The binder covers a surface where strands and loops lie beside a helical face, on part of an efflux RND transporter permease subunit from Klebsiella. The effects described here, structures and outcomes alike, come from computational prediction and may not match real binding.

Target sequence: PNIAQTQVKLIPKAPGMTPEEVESRVITPIEQEMLGIPNQAILRSAAKYAIADITIDFTDGTDIYWARQQVAERLSGVMGDLP

Starting nanobody: EVQLLESGGGLVQAGDSLRLSCAASGRTFSIYAMGWFRQAPGKEREFVAAIVWSDGKTYYADSVKGRFTISRDNAKNTVYLQMNSLKPEDTAIYYCAAMIFGVPDGYDSEKFYDYWGQGTQVTVSS

Numbering runs sequentially along each chain, without an antibody numbering scheme. All changes are in the binder, and each variant is built on the best design so far and compared with it.

The first variant combines Y32R in CDR1 with G102N in CDR3. Y32 packs against target K9 and I11, while G102 forms a backbone-to-backbone hydrogen bond with target K9. The predicted binding call is a large loss. No reliable pose emerges. Arginine may be repelled by the lysine, or asparagine may crowd the backbone pairing.

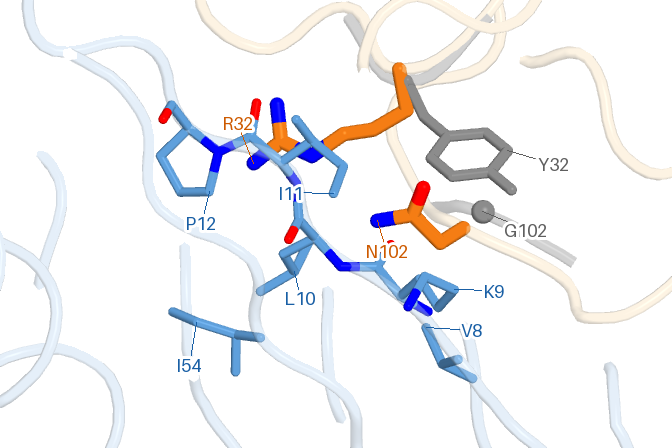
Y32R and G102N, laid onto the earlier pose near target K9, L10 and I11, with old side chains gray, new ones orange and target residues blue. Each close-up shows one of several predicted models, with close polar atoms joined by dashes; the discussion ignores those that don't recur across predictions.

Next come S30Q in CDR1 and P104Y in CDR3. S30 only grazes target I11, and P104 rests on target K9. The pair weakens predicted binding. Q30 reaches target M79 and Y104 moves to target A4 and Q7, but binder F29 and V103 each lose a contact. The larger side chains may unsettle their neighbours.

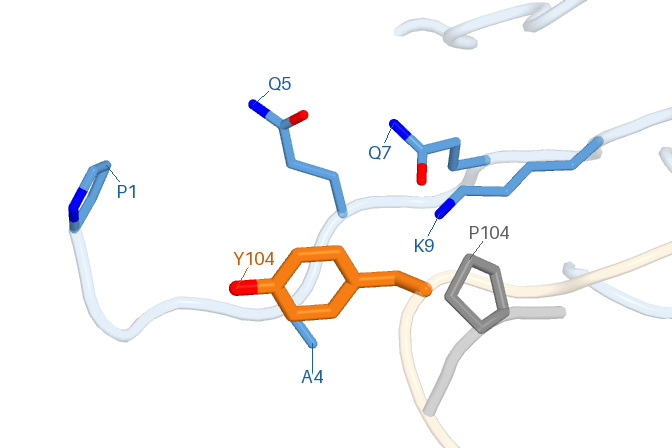
P104Y with target A4, Q7 and K9.

R27Q alters a CDR1 residue lying on target M79. With it comes F101I in CDR3, where the ring packs against target L10, R68, V71, A72 and L75 and the backbone hydrogen-bonds to R68. Judged against the best design so far, the pair confers improved predicted binding, and both changes are carried forward. Q27 still meets target M79. I101 keeps the hydrogen bond and most of the packing, trading target L10 and L75 for V8. A compact hydrophobe may fit better between strand and helix, though shedding a positive charge near target K13 could also help.

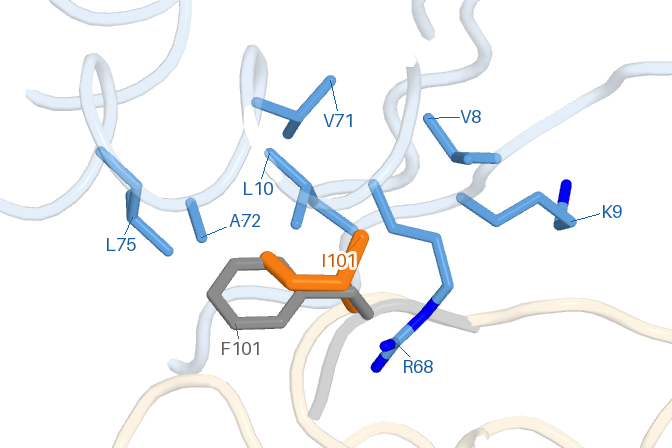
F101I among target V8, L10, R68, V71, A72 and L75.

G102Q and P104Y replace two residues that meet target K9, by backbone and side chain respectively. The computed outcome is strongly negative for binding. The complex has no dependable pose. Since Y104 allowed one earlier, suspicion leans toward the glutamine.

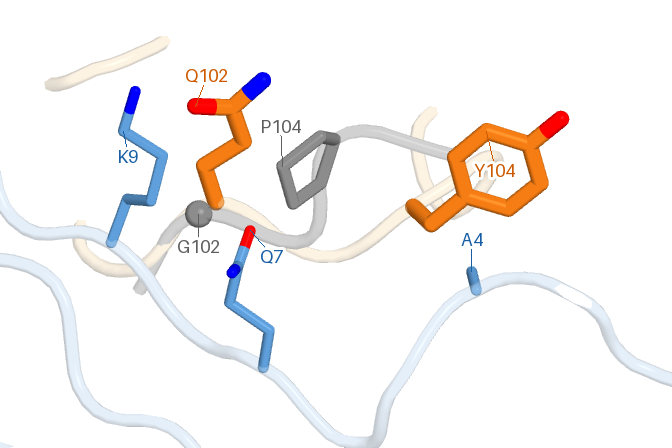
G102Q and P104Y near target A4, Q7 and K9.

Q27G removes the side chain on target M79, while G102F adds a ring where the backbone pairs with target K9. The binder is expected to bind less tightly. F102 keeps that pairing and packs on the lysine, so glycine is not strictly required for it. G27 hydrogen-bonds to target K13, but binder F29 loses its own bond to K13 and its packing on target L82. Binder W53 also leaves K13. A rearranged CDR1 may account for part of the cost.

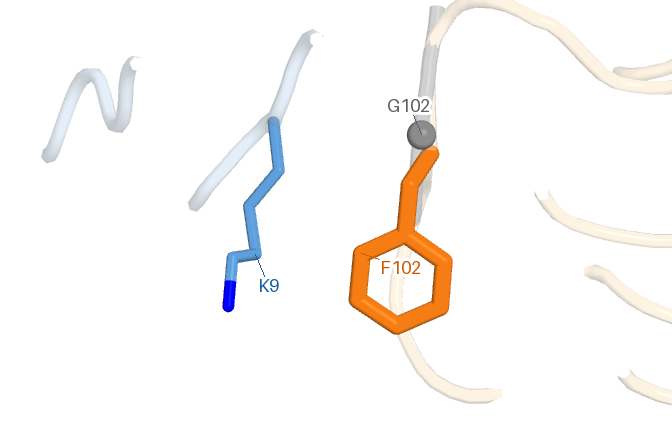
G102F beside target K9.

F29Y adds a hydroxyl to the ring that sits on target P12, M79 and L82, its backbone bonded to K13. It is paired with I100L, in a CDR3 residue that skims target K9, L10 and L75. The variant is modelled as a compromised binder. Y29 keeps every contact and L100 loses only the faint one with target L75, so the contacts do not explain the result.

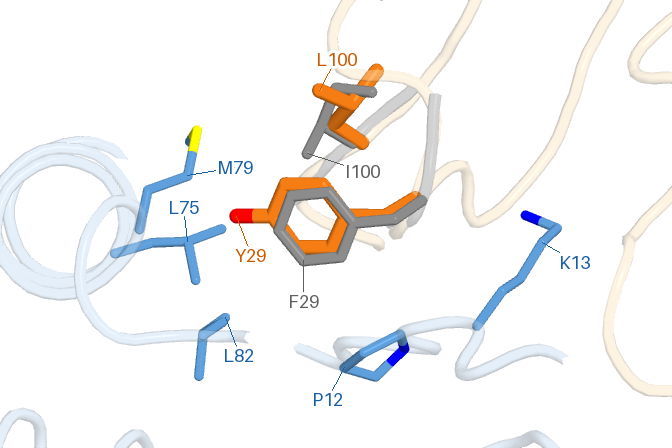
F29Y and I100L near target P12, K13, L75, M79 and L82.

I101V shortens the side chain between target V8 and the helix. F112R replaces a CDR3 ring that covers target I3, I64, Y65 and R68 and whose backbone bonds to R68. The prediction calls this a large loss. No pose can be trusted. Putting a positive charge on a mostly nonpolar patch beside target R68 is a plausible cause, and valine may also fill its site poorly.

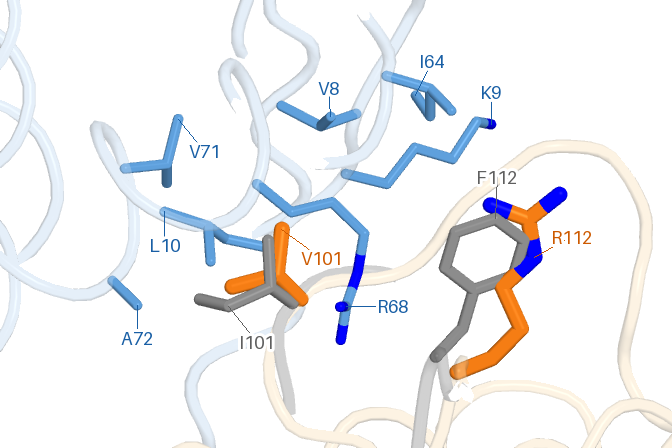
I101V and F112R near target V8, I64, R68, V71 and A72.

I31L and Y32L change adjacent CDR1 residues, the first brushing target I11 and the second packing on target K9 and I11. Together they greatly weaken predicted binding. L32 keeps both partners, L31 remains peripheral, and binder P104 slides from target K9 to Q7. These small shifts hardly explain the drop, although a flat ring may cover the strand better than leucine.

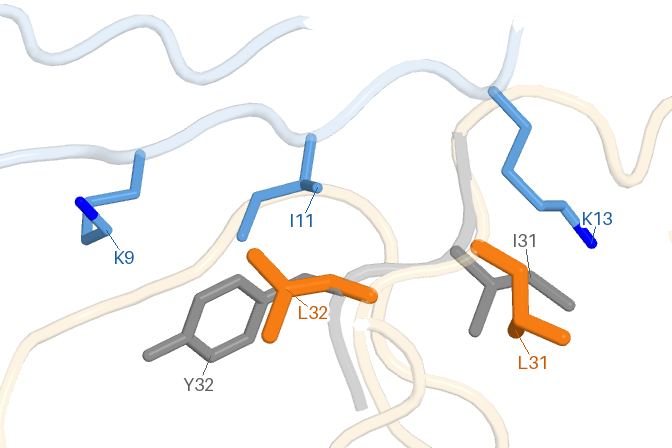
I31L and Y32L with target K9, I11 and K13.

G102Q, at the backbone pairing with target K9, now comes with V103I, which enlarges a residue resting on target I64 and R68. Relative to the best design so far, they confer sharply diminished predicted binding. The pose is unresolved, as in the other variant with Q102, which suggests that glutamine fits badly against the strand.

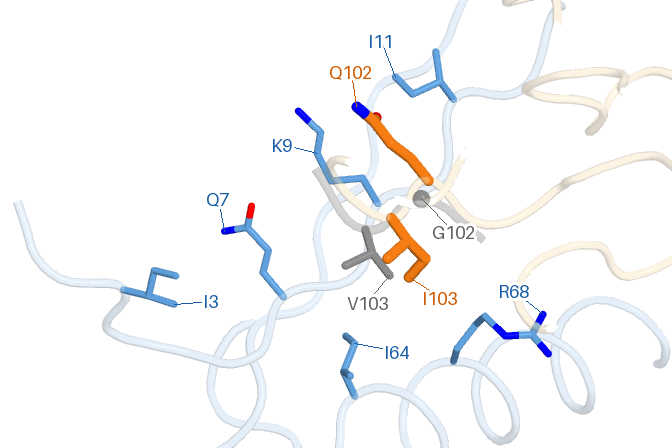
G102Q and V103I near target K9, I64 and R68.

I101W and F112N change the two hydrophobes that flank target R68 and bond to it through their backbones. The computed result is heavily negative for binding. No credible placement is found. Tryptophan may overfill one site while asparagine leaves the other uncovered.

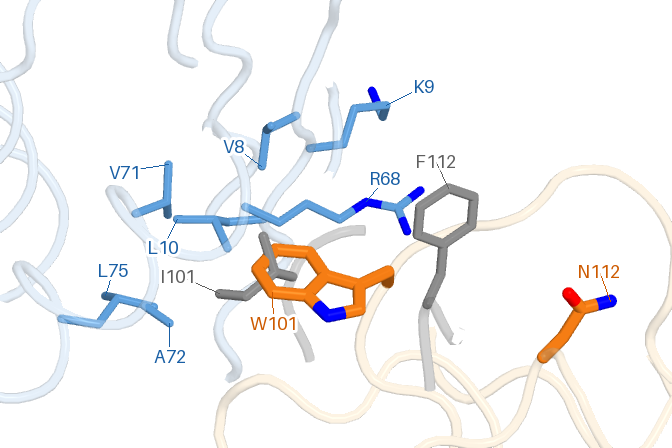
I101W and F112N near target V8, R68, V71 and A72.

I101P alters the residue packed on target V8, R68, V71 and A72, and D108Q a CDR3 residue that just reaches target P1. With these, the binder is expected to hold less tightly. P101 keeps the hydrogen bond to target R68 but loses V8 and V71, and Q108 has no lasting contact. Proline probably reaches too little of the hydrophobic site.

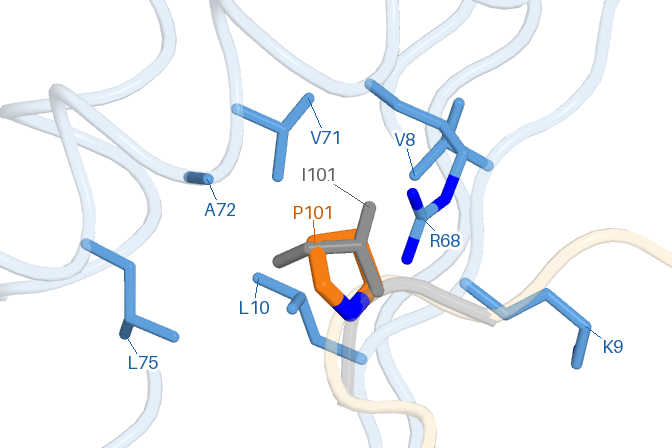
I101P with target V8, R68, V71 and A72.

F29D swaps the ring on target P12, M79 and L82 for an acid, and P104L replaces the proline on target K9. This variant behaves in prediction as a poorer binder. D29 keeps the backbone bond to target K13 and lies against that residue, but all three nonpolar contacts disappear. L104 only brushes target Q7. A nearby opposite charge apparently does not repay the lost packing.

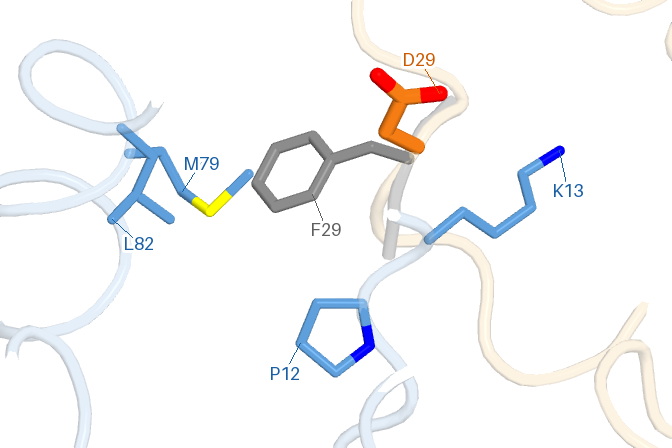
F29D near target P12, K13, M79 and L82.

G102L and F112L put leucine at the pairing with target K9 and in place of the ring over target I3, I64, Y65 and R68. The call for predicted binding is a large loss. L102 preserves the backbone bond, but L112 retains only target Y65 and no longer bonds to R68. Binder F29, Y32 and S54 also shed contacts. Hydrophobicity alone seems insufficient at 112, though the change at 102 may share the cost.

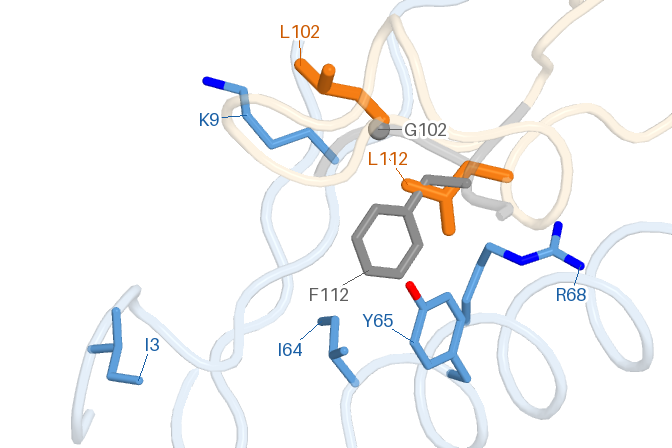
G102L and F112L with target I3, K9, I64, Y65 and R68.

T28V changes a CDR1 residue that lightly touches target K13, and I101L moves the branch of the side chain between target V8 and the helix. The combination weakens modelled binding. V28 makes no stable contact, while L101 keeps all of isoleucine's partners and adds target L10. Binder P104 exchanges target K9 for Q7. The contacts give no clear reason for the decline.

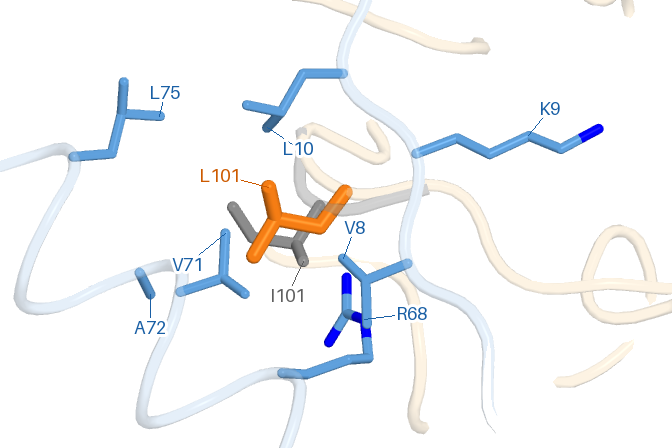
I101L among target V8, L10, R68, V71 and A72.

In CDR3, S109A removes a hydroxyl from a residue that grazes target P1, and D114N neutralizes the acid that forms a salt bridge with target R68. Against the best design so far, they confer much weaker predicted binding. A109 loses its faint contact and N114 scarcely meets the arginine. The missing salt bridge is the likelier cause, since an amide has similar size but no charge.

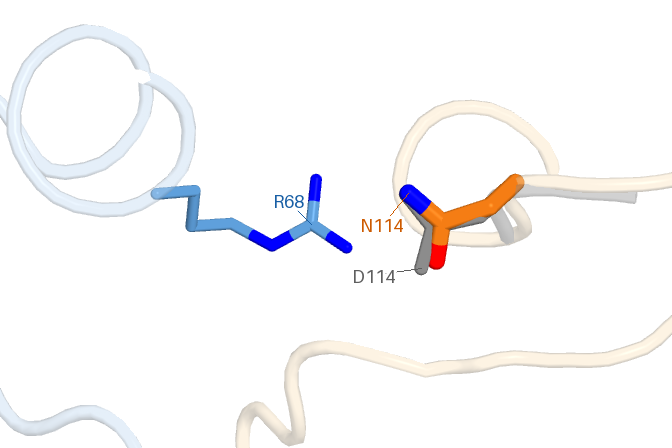
D114N beside target R68.

S30D and I101E introduce acids, one at a serine skimming target I11, P12 and L75, the other at the isoleucine beside target R68. The computed outcome is negative for binding. D30 packs on target L75, and E101 keeps isoleucine's contacts while adding a salt bridge to R68. Placing charges against nonpolar surface probably costs more than the bridge returns.

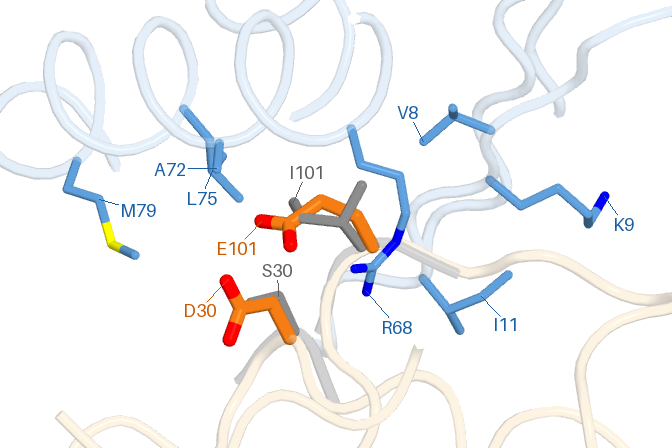
S30D and I101E near target V8, R68, A72 and L75.

S54P changes a CDR2 residue on target I11, while D114E lengthens the acid paired with target R68. The binder is expected to bind more tightly, and both changes are kept. P54 packs on target I51 as well as I11, and E114 preserves the salt bridge. Binder W53 also reaches target I11, and binder I31 gains a backbone bond to target K13. Proline may stiffen the loop while covering the two isoleucines, although the longer acid could contribute too.

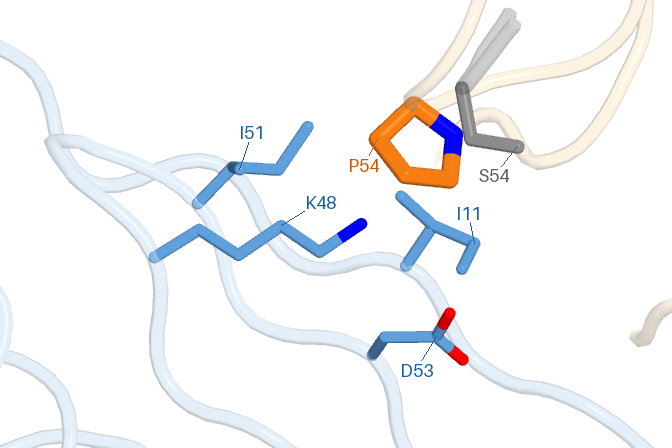
S54P with target I11, K48 and I51.

F29W enlarges the ring on target P12, M79 and L82. K111E reverses the charge of a CDR3 residue that packs on and hydrogen-bonds to target Y65. The variant is predicted to be an improved binder, and both changes are retained. Each new residue keeps its predecessor's contacts. E111 joins binder S109 and F112 in packing on target P1, and binder D105 reaches target I3. The indole may cover its patch more fully, and an acid may better suit a surface bearing target R68 and the chain's amino terminus.

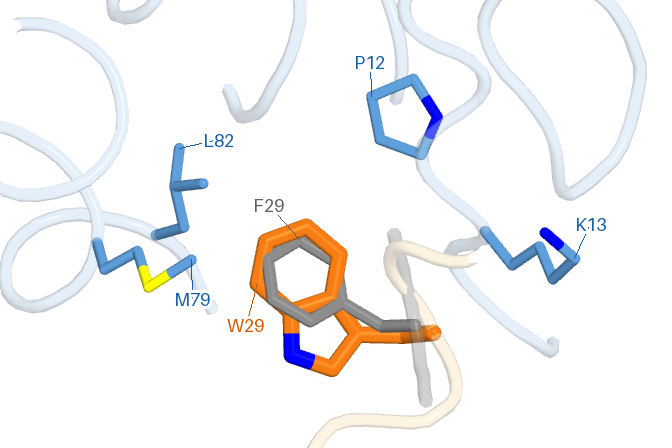
F29W with target P12, K13, M79 and L82.

The best design overall carries R27Q, F29W, S54P, F101I, K111E and D114E. Its predicted binding is far better than the starting nanobody's, and its interface is modelled with confidence.

Final sequence: EVQLLESGGGLVQAGDSLRLSCAASGQTWSIYAMGWFRQAPGKEREFVAAIVWPDGKTYYADSVKGRFTISRDNAKNTVYLQMNSLKPEDTAIYYCAAMIIGVPDGYDSEEFYEYWGQGTQVTVSS

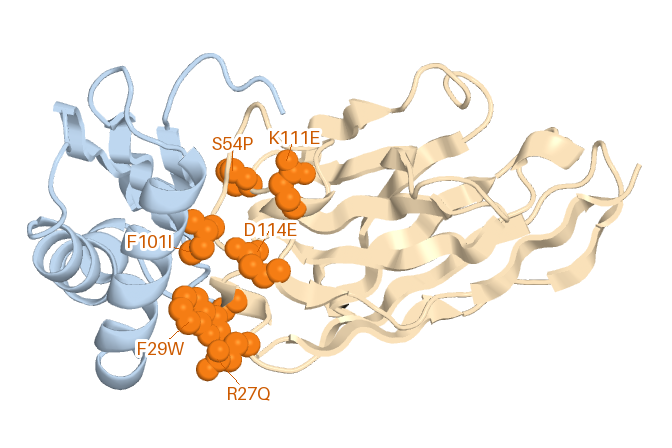
The final complex, target pale blue and binder pale orange, with side chains that differ from the start as orange spheres.

Because changes came in pairs, the preferences at single positions are inferences. The predictions favor a binder that surrounds target R68 with CDR3: isoleucine at 101 against the helix, phenylalanine at 112 over target I64 and Y65, and an acid at 114 for the salt bridge. Along the target strand, they favor glycine at 102 for the backbone pairing with K9, flanked by binder V103 and P104, and tyrosine at 32 over target K9 and I11. At the edges, they favor tryptophan or phenylalanine at 29 on target P12, M79 and L82, proline at 54 on target I11 and I51, and glutamate at 111 beside target Y65.

The predictions argue against adding a side chain at 102, removing the rings at 29, 32 or 112, neutralizing 114, or placing acids on the nonpolar patches. An extra contact or salt bridge is not by itself a sign of tighter predicted binding.